Engineer: The site on ribosomal protein eL22 from Schizosaccharomyces pombe mixes aromatic and aliphatic side chains with charged ones, mostly on loops. How does a helical minibinder cover the greasy parts while satisfying their polar neighbors?

The target is: MVKKNTKVSNKYIIDATAAVNDKIFDVAAFEKYLIDRIKVDGKTGNLGSSVVVSREGSSKIAVIAHIDFSGRYLKYLTKKFLKKHSLRDWLRVVSTKKGVYELRYYNVVVGNDEEEQ

The 65-residue starting binder is: DEEDEELEEELEALLNADDEDALFKAVLKMFRSKGIAKAPEKKMRKYYKKNKRKMVRFYLILKRQ

Structure prediction before any mutation:
């Protein structure tokens, strides 16, 4: 039996449940943003069958990549979307397990120095 | 776009209002309900003074749904 290197296929989930429940996060806009902004071969708008972005339930987005595509890149694009919609100060992108990212509210004081000044 | 302008107009009106304490308490109440502000009120006032504009803006976003 010969070991054979095959093309890596990765599935990523972005779970925005908390923010969707508070009606501050537009999943459809995020889906469109990812479709428009993910670069394939250095070009946006070039997904074809290489990267599939879809809804998974009402509050989650699935990204299935049949090309080399890092979770770090997806996290970066998610952070940019949050910044564009003025949410970056309030929501953080947390890796809960491999390939799964969650949008969580910051606790603004816990994340800062507790210097009693 | 028009909603953003309405938000910014409302934000400026709140920031220019005379009743600072009422605004802070409304913001704090909203933030506590979401788990964003767990620290004691004294620490939250300190943070609020440094971050007032962005906190009031997000308060409005949460309020308008």
């Amino acid at each position: 039996m010969v070991k054979k290197n095959t093309k890596v296929s990765n599935k990523y989930i972005i779970d925005a449940t908390a923010a969707v429940n508070d009606k501050i996060f537009d999943v459809a806009a995020f889906e469109k943003y990812l479709i428009d902004r993910i670069k394939v071969d250095g070009k946006t708008g070039n997904l074809g069958s290489s990267v599939v972005v879809s809804r998974e339930g009402s509050s989650k987005i699935a990204v299935i990549a049949h090309i080399d595509f890092s979770g770090r890149y997806l996290k970066y694009l998610t952070k940019k979307f949050l910044k564009k919609h003025s949410l970056r100060d309030w929501l953080r992108v947390v890796s809960t397990k491999k390939g799964v990212y969650e949008l969580r509210y910051y606790n603004v004081v816990v994340g800062n120095d507790e210097e009693e000044q | 776009d028009e909603e953003d302008e309405e938000l910014e107009e409302e934000l400026e009106a709140l920031l220019n209002a005379d009743d600072e304490d009422a605004l802070f308490k409304a913001v704090l109440k909203m933030f506590r309900s979401k788990g964003i502000a767990k620290a004691p009120e004294k620490k939250m006032r300190k943070y609020y003074k440094k971050n007032k504009r962005k906190m009031v803006r997000f308060y409005l976003i949460l309020k308008r749904q």

Analyst: Every structure and binding effect here is computed, not measured. Each mutant is made from and compared with the template, the best design so far.

Engineer: What does Lys38→Glu/Pro40→Thr/Ile61→Met do to the binder?

Analyst: In its loop, Lys38 touches target Asn107 and Pro40 has no steady partner; Ile61 in helix 3 meets target Ile24. Predicted affinity increases, and this becomes the template. Glu38 hydrogen-bonds to Asn107, Met61 additionally reaches target Leu87, and binder Ile36 meets target Trp90. No single substitution can take the credit.

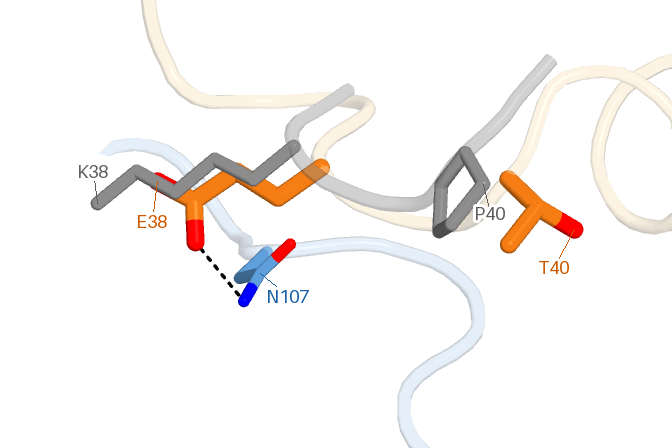
Lys38→Glu and Pro40→Thr near target Asn107, with old side chains gray, new ones orange and target residues blue. Dashes in these pictures mark polar contacts in a single prediction; the text follows the consensus of the predictions, so the two can differ.

Engineer: And Lys43→Gly?

Analyst: Lys43 in helix 3 grazes target Val109. The substitution is computed to be unfavorable. Glycine still grazes Val109, but binder Ile36 loses target Trp90 and its backbone hydrogen bond to target Val108. Glycine may loosen the helix and adjoining loop.

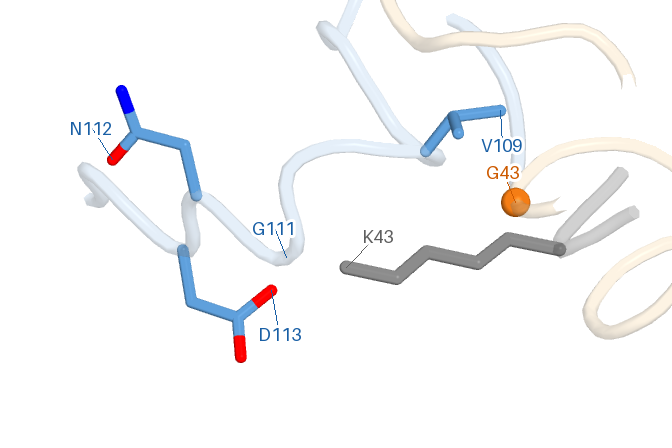
Lys43→Gly near target Val109 and Asp113.

Engineer: What about Leu62→Tyr?

Analyst: Leu62 in helix 3 rests against target Asp22 and Ile24. Predicted affinity decreases. The binder cannot be placed reliably, so crowding by the larger ring is only a guess.

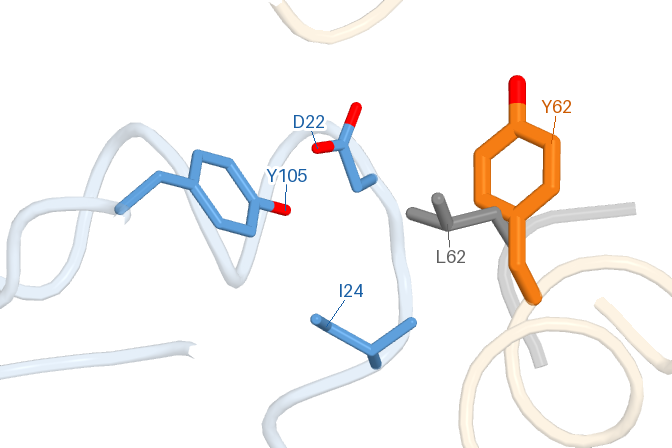
Leu62→Tyr with target Asp22, Ile24 and Tyr105.

Engineer: And Phe58→Tyr?

Analyst: Phe58 in helix 3 sits among target Ile24, Leu87, Trp90 and Tyr105. Tyrosine is predicted to destabilize the complex greatly. No dependable arrangement emerges; plausibly, this greasy patch cannot repay the cost of stripping water from a hydroxyl.

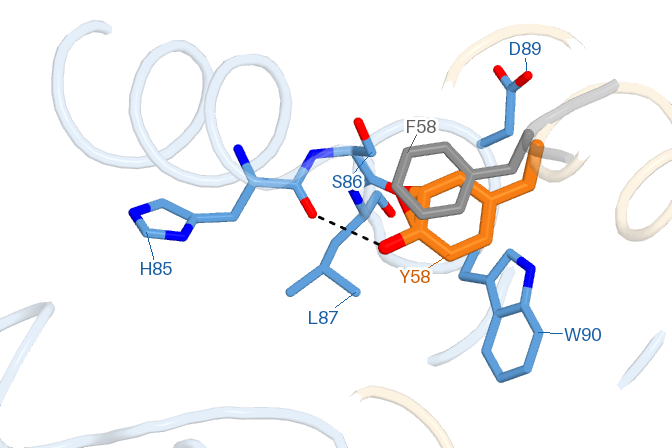
Phe58→Tyr, with the old binder laid onto the new pose, near target Leu87 and Trp90.

Engineer: How does Glu6→Arg/Arg57→His fare?

Analyst: Neither Glu6 in helix 1 nor Arg57 in helix 3 holds a target contact. The pair is computed to be slightly favorable and is carried forward. His57 merely brushes target Ser86 and Arg6 has no steady partner, so contacts explain little.

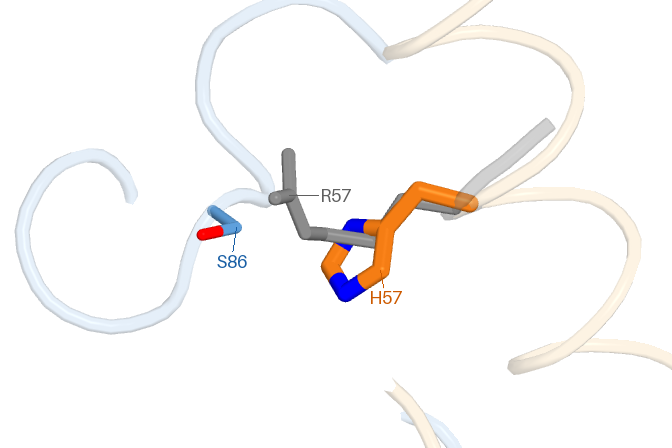
Arg57→His beside target Ser86.

Engineer: What happens with Ile36→Met?

Analyst: In this template, loop residue Ile36 lies against target Tyr105 and Val108, with a backbone hydrogen bond to the latter. Predicted affinity increases greatly, giving a new template. Met36 keeps that bond and contacts target Trp90 and Tyr105. Binder Phe31 now meets Val108, and binder Glu38 adds a backbone hydrogen bond to target Asn107. An unbranched, flexible side chain probably fits the aromatics while letting the loop settle.

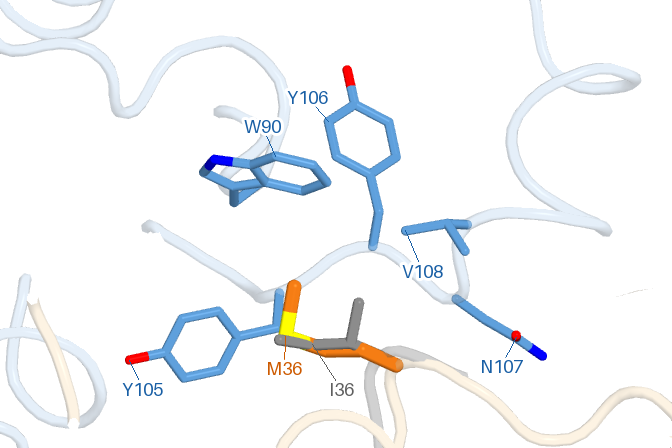
Ile36→Met with target Trp90, Tyr105 and Val108.

Engineer: And its neighbor, Ala37→Ile?

Analyst: Ala37 lightly touches target Asn107. The substitution is predicted to destabilize the complex. Ile37 only skims target Asn107 and Val108, and binder Glu38 loses its backbone bond to Asn107, although binder Thr40 gains hydrogen bonds to target Asp113. Branching near the backbone may distort the loop.

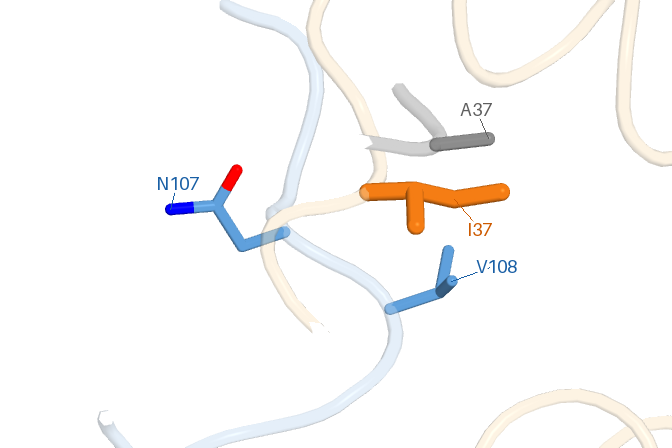
Ala37→Ile beside target Asn107 and Val108.

Engineer: What about Met36→Ile/Ala39→Gly?

Analyst: Met36 contacts target Trp90 and Tyr105, and loop residue Ala39 rests on target Val109. The pair is computed to be strongly unfavorable. Ile36 touches both aromatics, but the backbone bonds to target Asn107 and Val108 vanish, and Gly39 only grazes target Val110 and Asp113. The loop seems to slip, and either substitution could contribute.

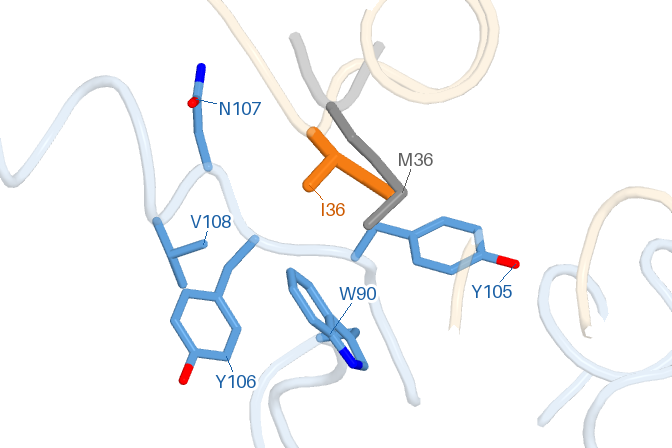
Met36→Ile with target Trp90, Tyr105 and Val108.

Engineer: And Gly35→Ser?

Analyst: Gly35 in the loop skims target Tyr106 and Asn107. Predicted affinity is essentially unchanged, so the template stays. Serine skims the same residues, suggesting room for a small side chain with little to grip.

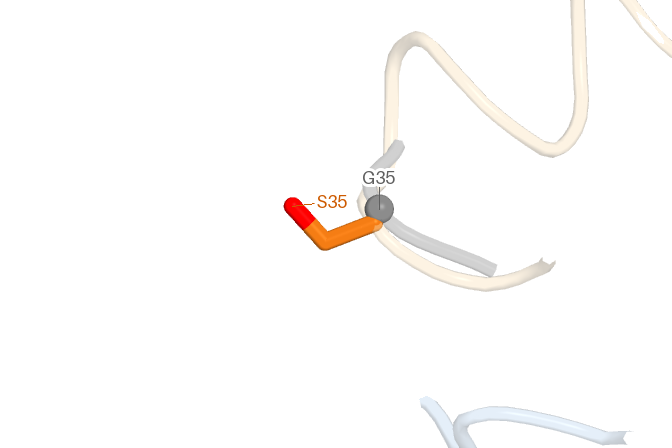
Gly35→Ser, with no target residue close enough to draw.

Engineer: What does Glu38→Ser do?

Analyst: Glu38 leans on target Asn107 and hydrogen-bonds to it through backbone and side chain. Serine is predicted to stabilize the complex slightly and is kept. Both bonds survive without the packing, so a short polar side chain may do the job with less flexibility to surrender.

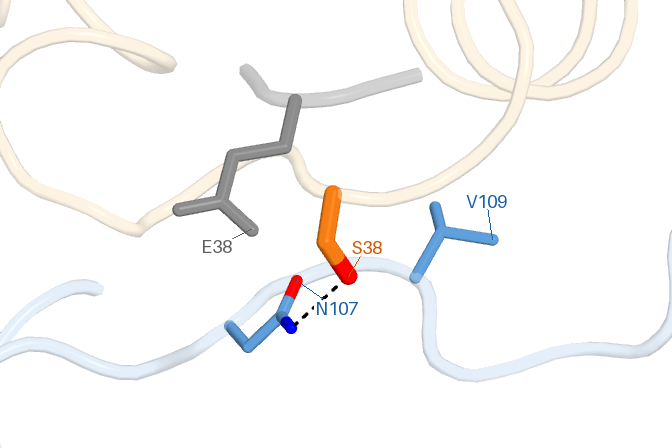
Glu38→Ser near target Asn107 and Val109.

Engineer: And Ser38→Glu/Lys46→Arg?

Analyst: Ser38 bonds to target Asn107, while Lys46 in helix 3 has no steady partner. Predicted affinity decreases. Glu38 regains its packing and Arg46 forms salt bridges with target Asp113 and Glu116, but binder Lys34 and Met61 lose packing against target Asp22 and Leu87, respectively. Undoing the serine probably explains part of the decline.

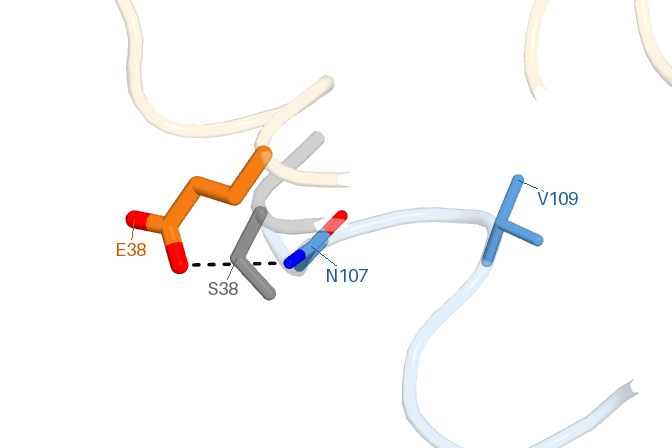
Ser38→Glu near target Asn107 and Val109.

Engineer: What about Gln65→Glu?

Analyst: The binder's terminal Gln65 lies against target Lys23. The change is computed to be neutral and is not kept. Glu65 holds that contact without forming a salt bridge, perhaps because the chain end is mobile.

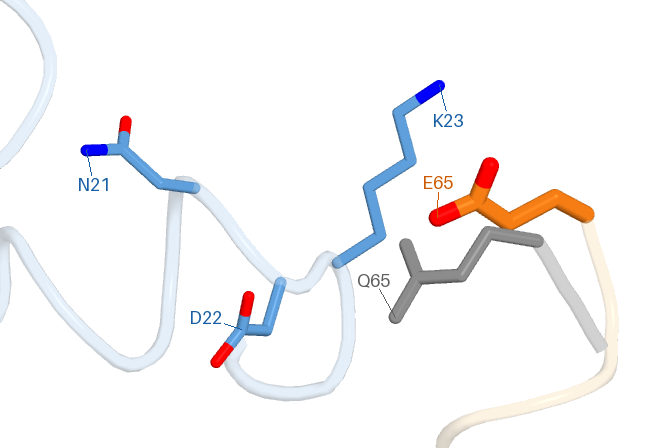
Gln65→Glu near target Asn21, Asp22 and Lys23.

Engineer: And Lys25→Arg/Lys46→Arg/Lys50→Arg?

Analyst: These lysines, in helices 2 and 3, make no lasting target contact. Predicted affinity stays about level, and the template stands. The arginines preserve charge and also find no steady partner, which likely explains the indifference.

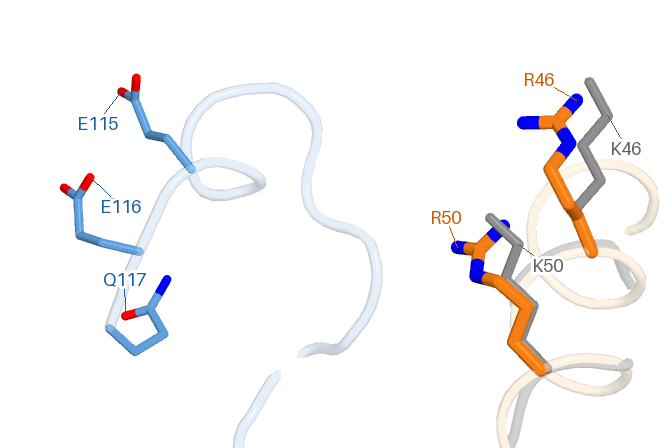
Lys46→Arg and Lys50→Arg with target Glu115, Glu116 and Gln117.

Engineer: How does Lys34→Ala fare?

Analyst: Lys34 in helix 2 touches target Tyr105 and forms a salt bridge with target Asp22. Alanine is computed to be unfavorable. It just brushes Tyr105, and binder Ala39, Met44 and Tyr47 all leave target Val109. The charge pair may help position the binder.

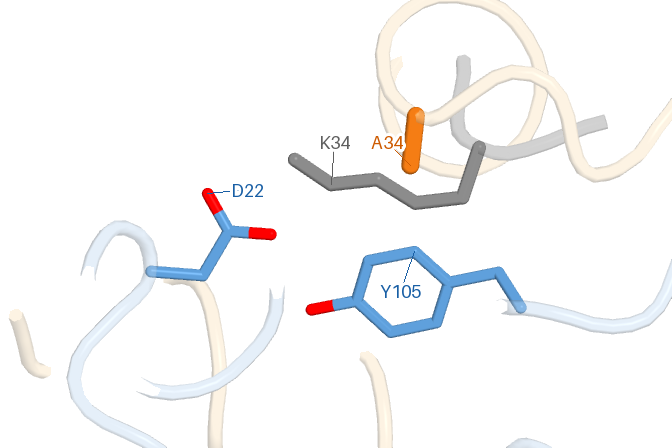
Lys34→Ala with target Asp22 and Tyr105.

Engineer: What happens with Met36→Arg?

Analyst: Met36 here nestles against target Trp90, Tyr105 and Tyr106. Predicted affinity decreases sharply. There is no trustworthy placement to inspect, but burying a charge among these rings is probably costly.

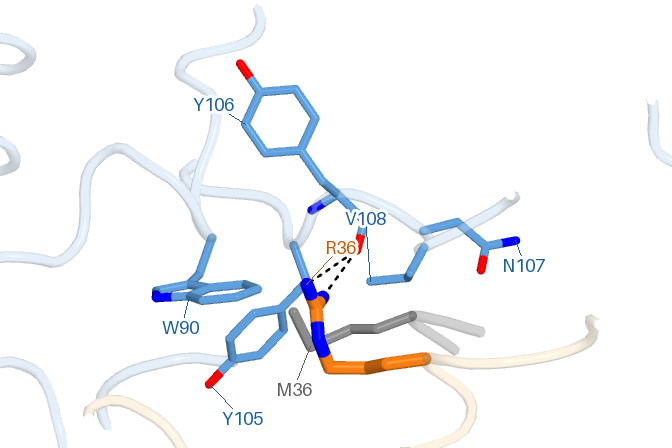
Met36→Arg with target Trp90, Tyr105 and Tyr106.

Engineer: And Ala39→Arg/Lys42→Asn?

Analyst: Ala39 touches target Val109; Lys42 in helix 3 has no steady contact. Together they are predicted to destabilize the complex. Neither new residue holds the target, and binder Ser38 loses its bonds to target Asn107, which bonds to binder Ala37 instead. Arginine's bulk may shift the loop, though its effect is not isolated.

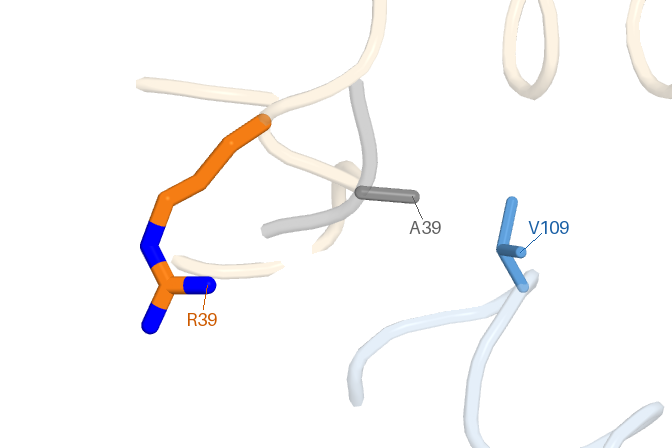
Ala39→Arg near target Val109.

Engineer: What about Met36→Ile alone?

Analyst: Met36 contacts target Trp90, Tyr105 and Tyr106 and bonds to the backbone of target Val108. The substitution is computed to be strongly unfavorable. Ile36 retains only Tyr105 and that bond, while binder Ser38 loses its backbone bond to target Asn107. Isoleucine does reach Trp90 in some other mutants, so methionine's likely advantage is reaching the aromatics while preserving the loop's backbone pairing.

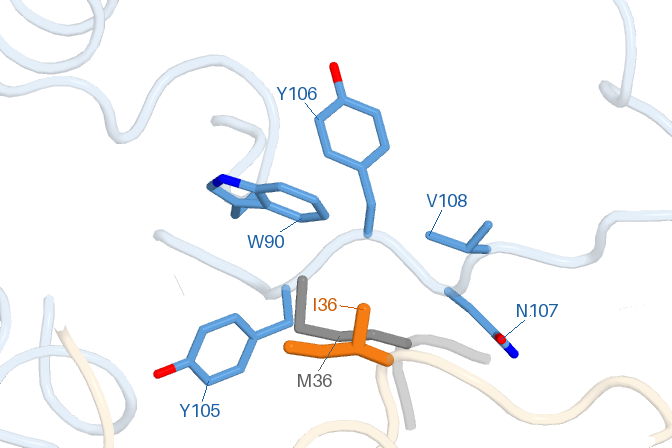
Met36→Ile with target Trp90, Tyr105 and Asn107.

Engineer: Which design is best overall?

Analyst: It carries Glu6→Arg/Ile36→Met/Lys38→Ser/Pro40→Thr/Arg57→His/Ile61→Met. Its predicted affinity is far above the starting binder's, with moderate confidence in the modelled interface.

Its sequence is: DEEDERLEEELEALLNADDEDALFKAVLKMFRSKGMASATEKKMRKYYKKNKRKMVHFYLMLKRQ

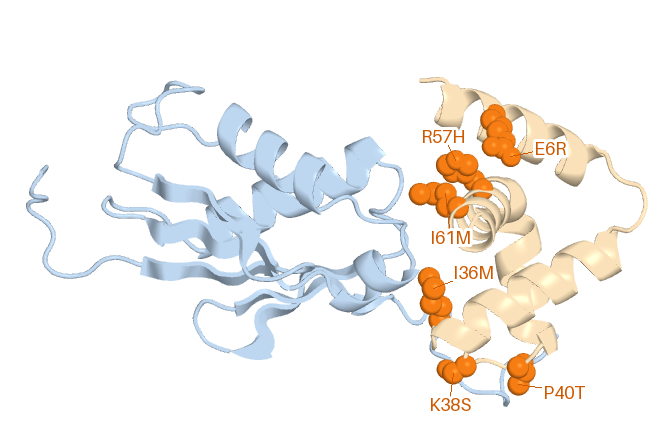
The whole final complex, with the target pale blue, the binder pale orange and side chains that differ from the start as orange spheres.

Engineer: So what does this target want from a binder?

Analyst: The predictions favor nonpolar cover for target Trp90 and Tyr105, supplied by flexible methionine at binder position 36 and phenylalanine at 58. Beside these, they favor a loop hydrogen-bonded to target Asn107 and Val108, with alanine at 37, a small polar residue at 38 and probably alanine at 39. Binder Lys34 supplies the charge partner for target Asp22, and binder Leu62 suits target Ile24.

They disfavor isoleucine or arginine at binder position 36, tyrosine at 58 or 62, branched bulk at 37, alanine at 34 and glycine at 43. Extra salt bridges to the target's acidic tail bring no evident predicted gain.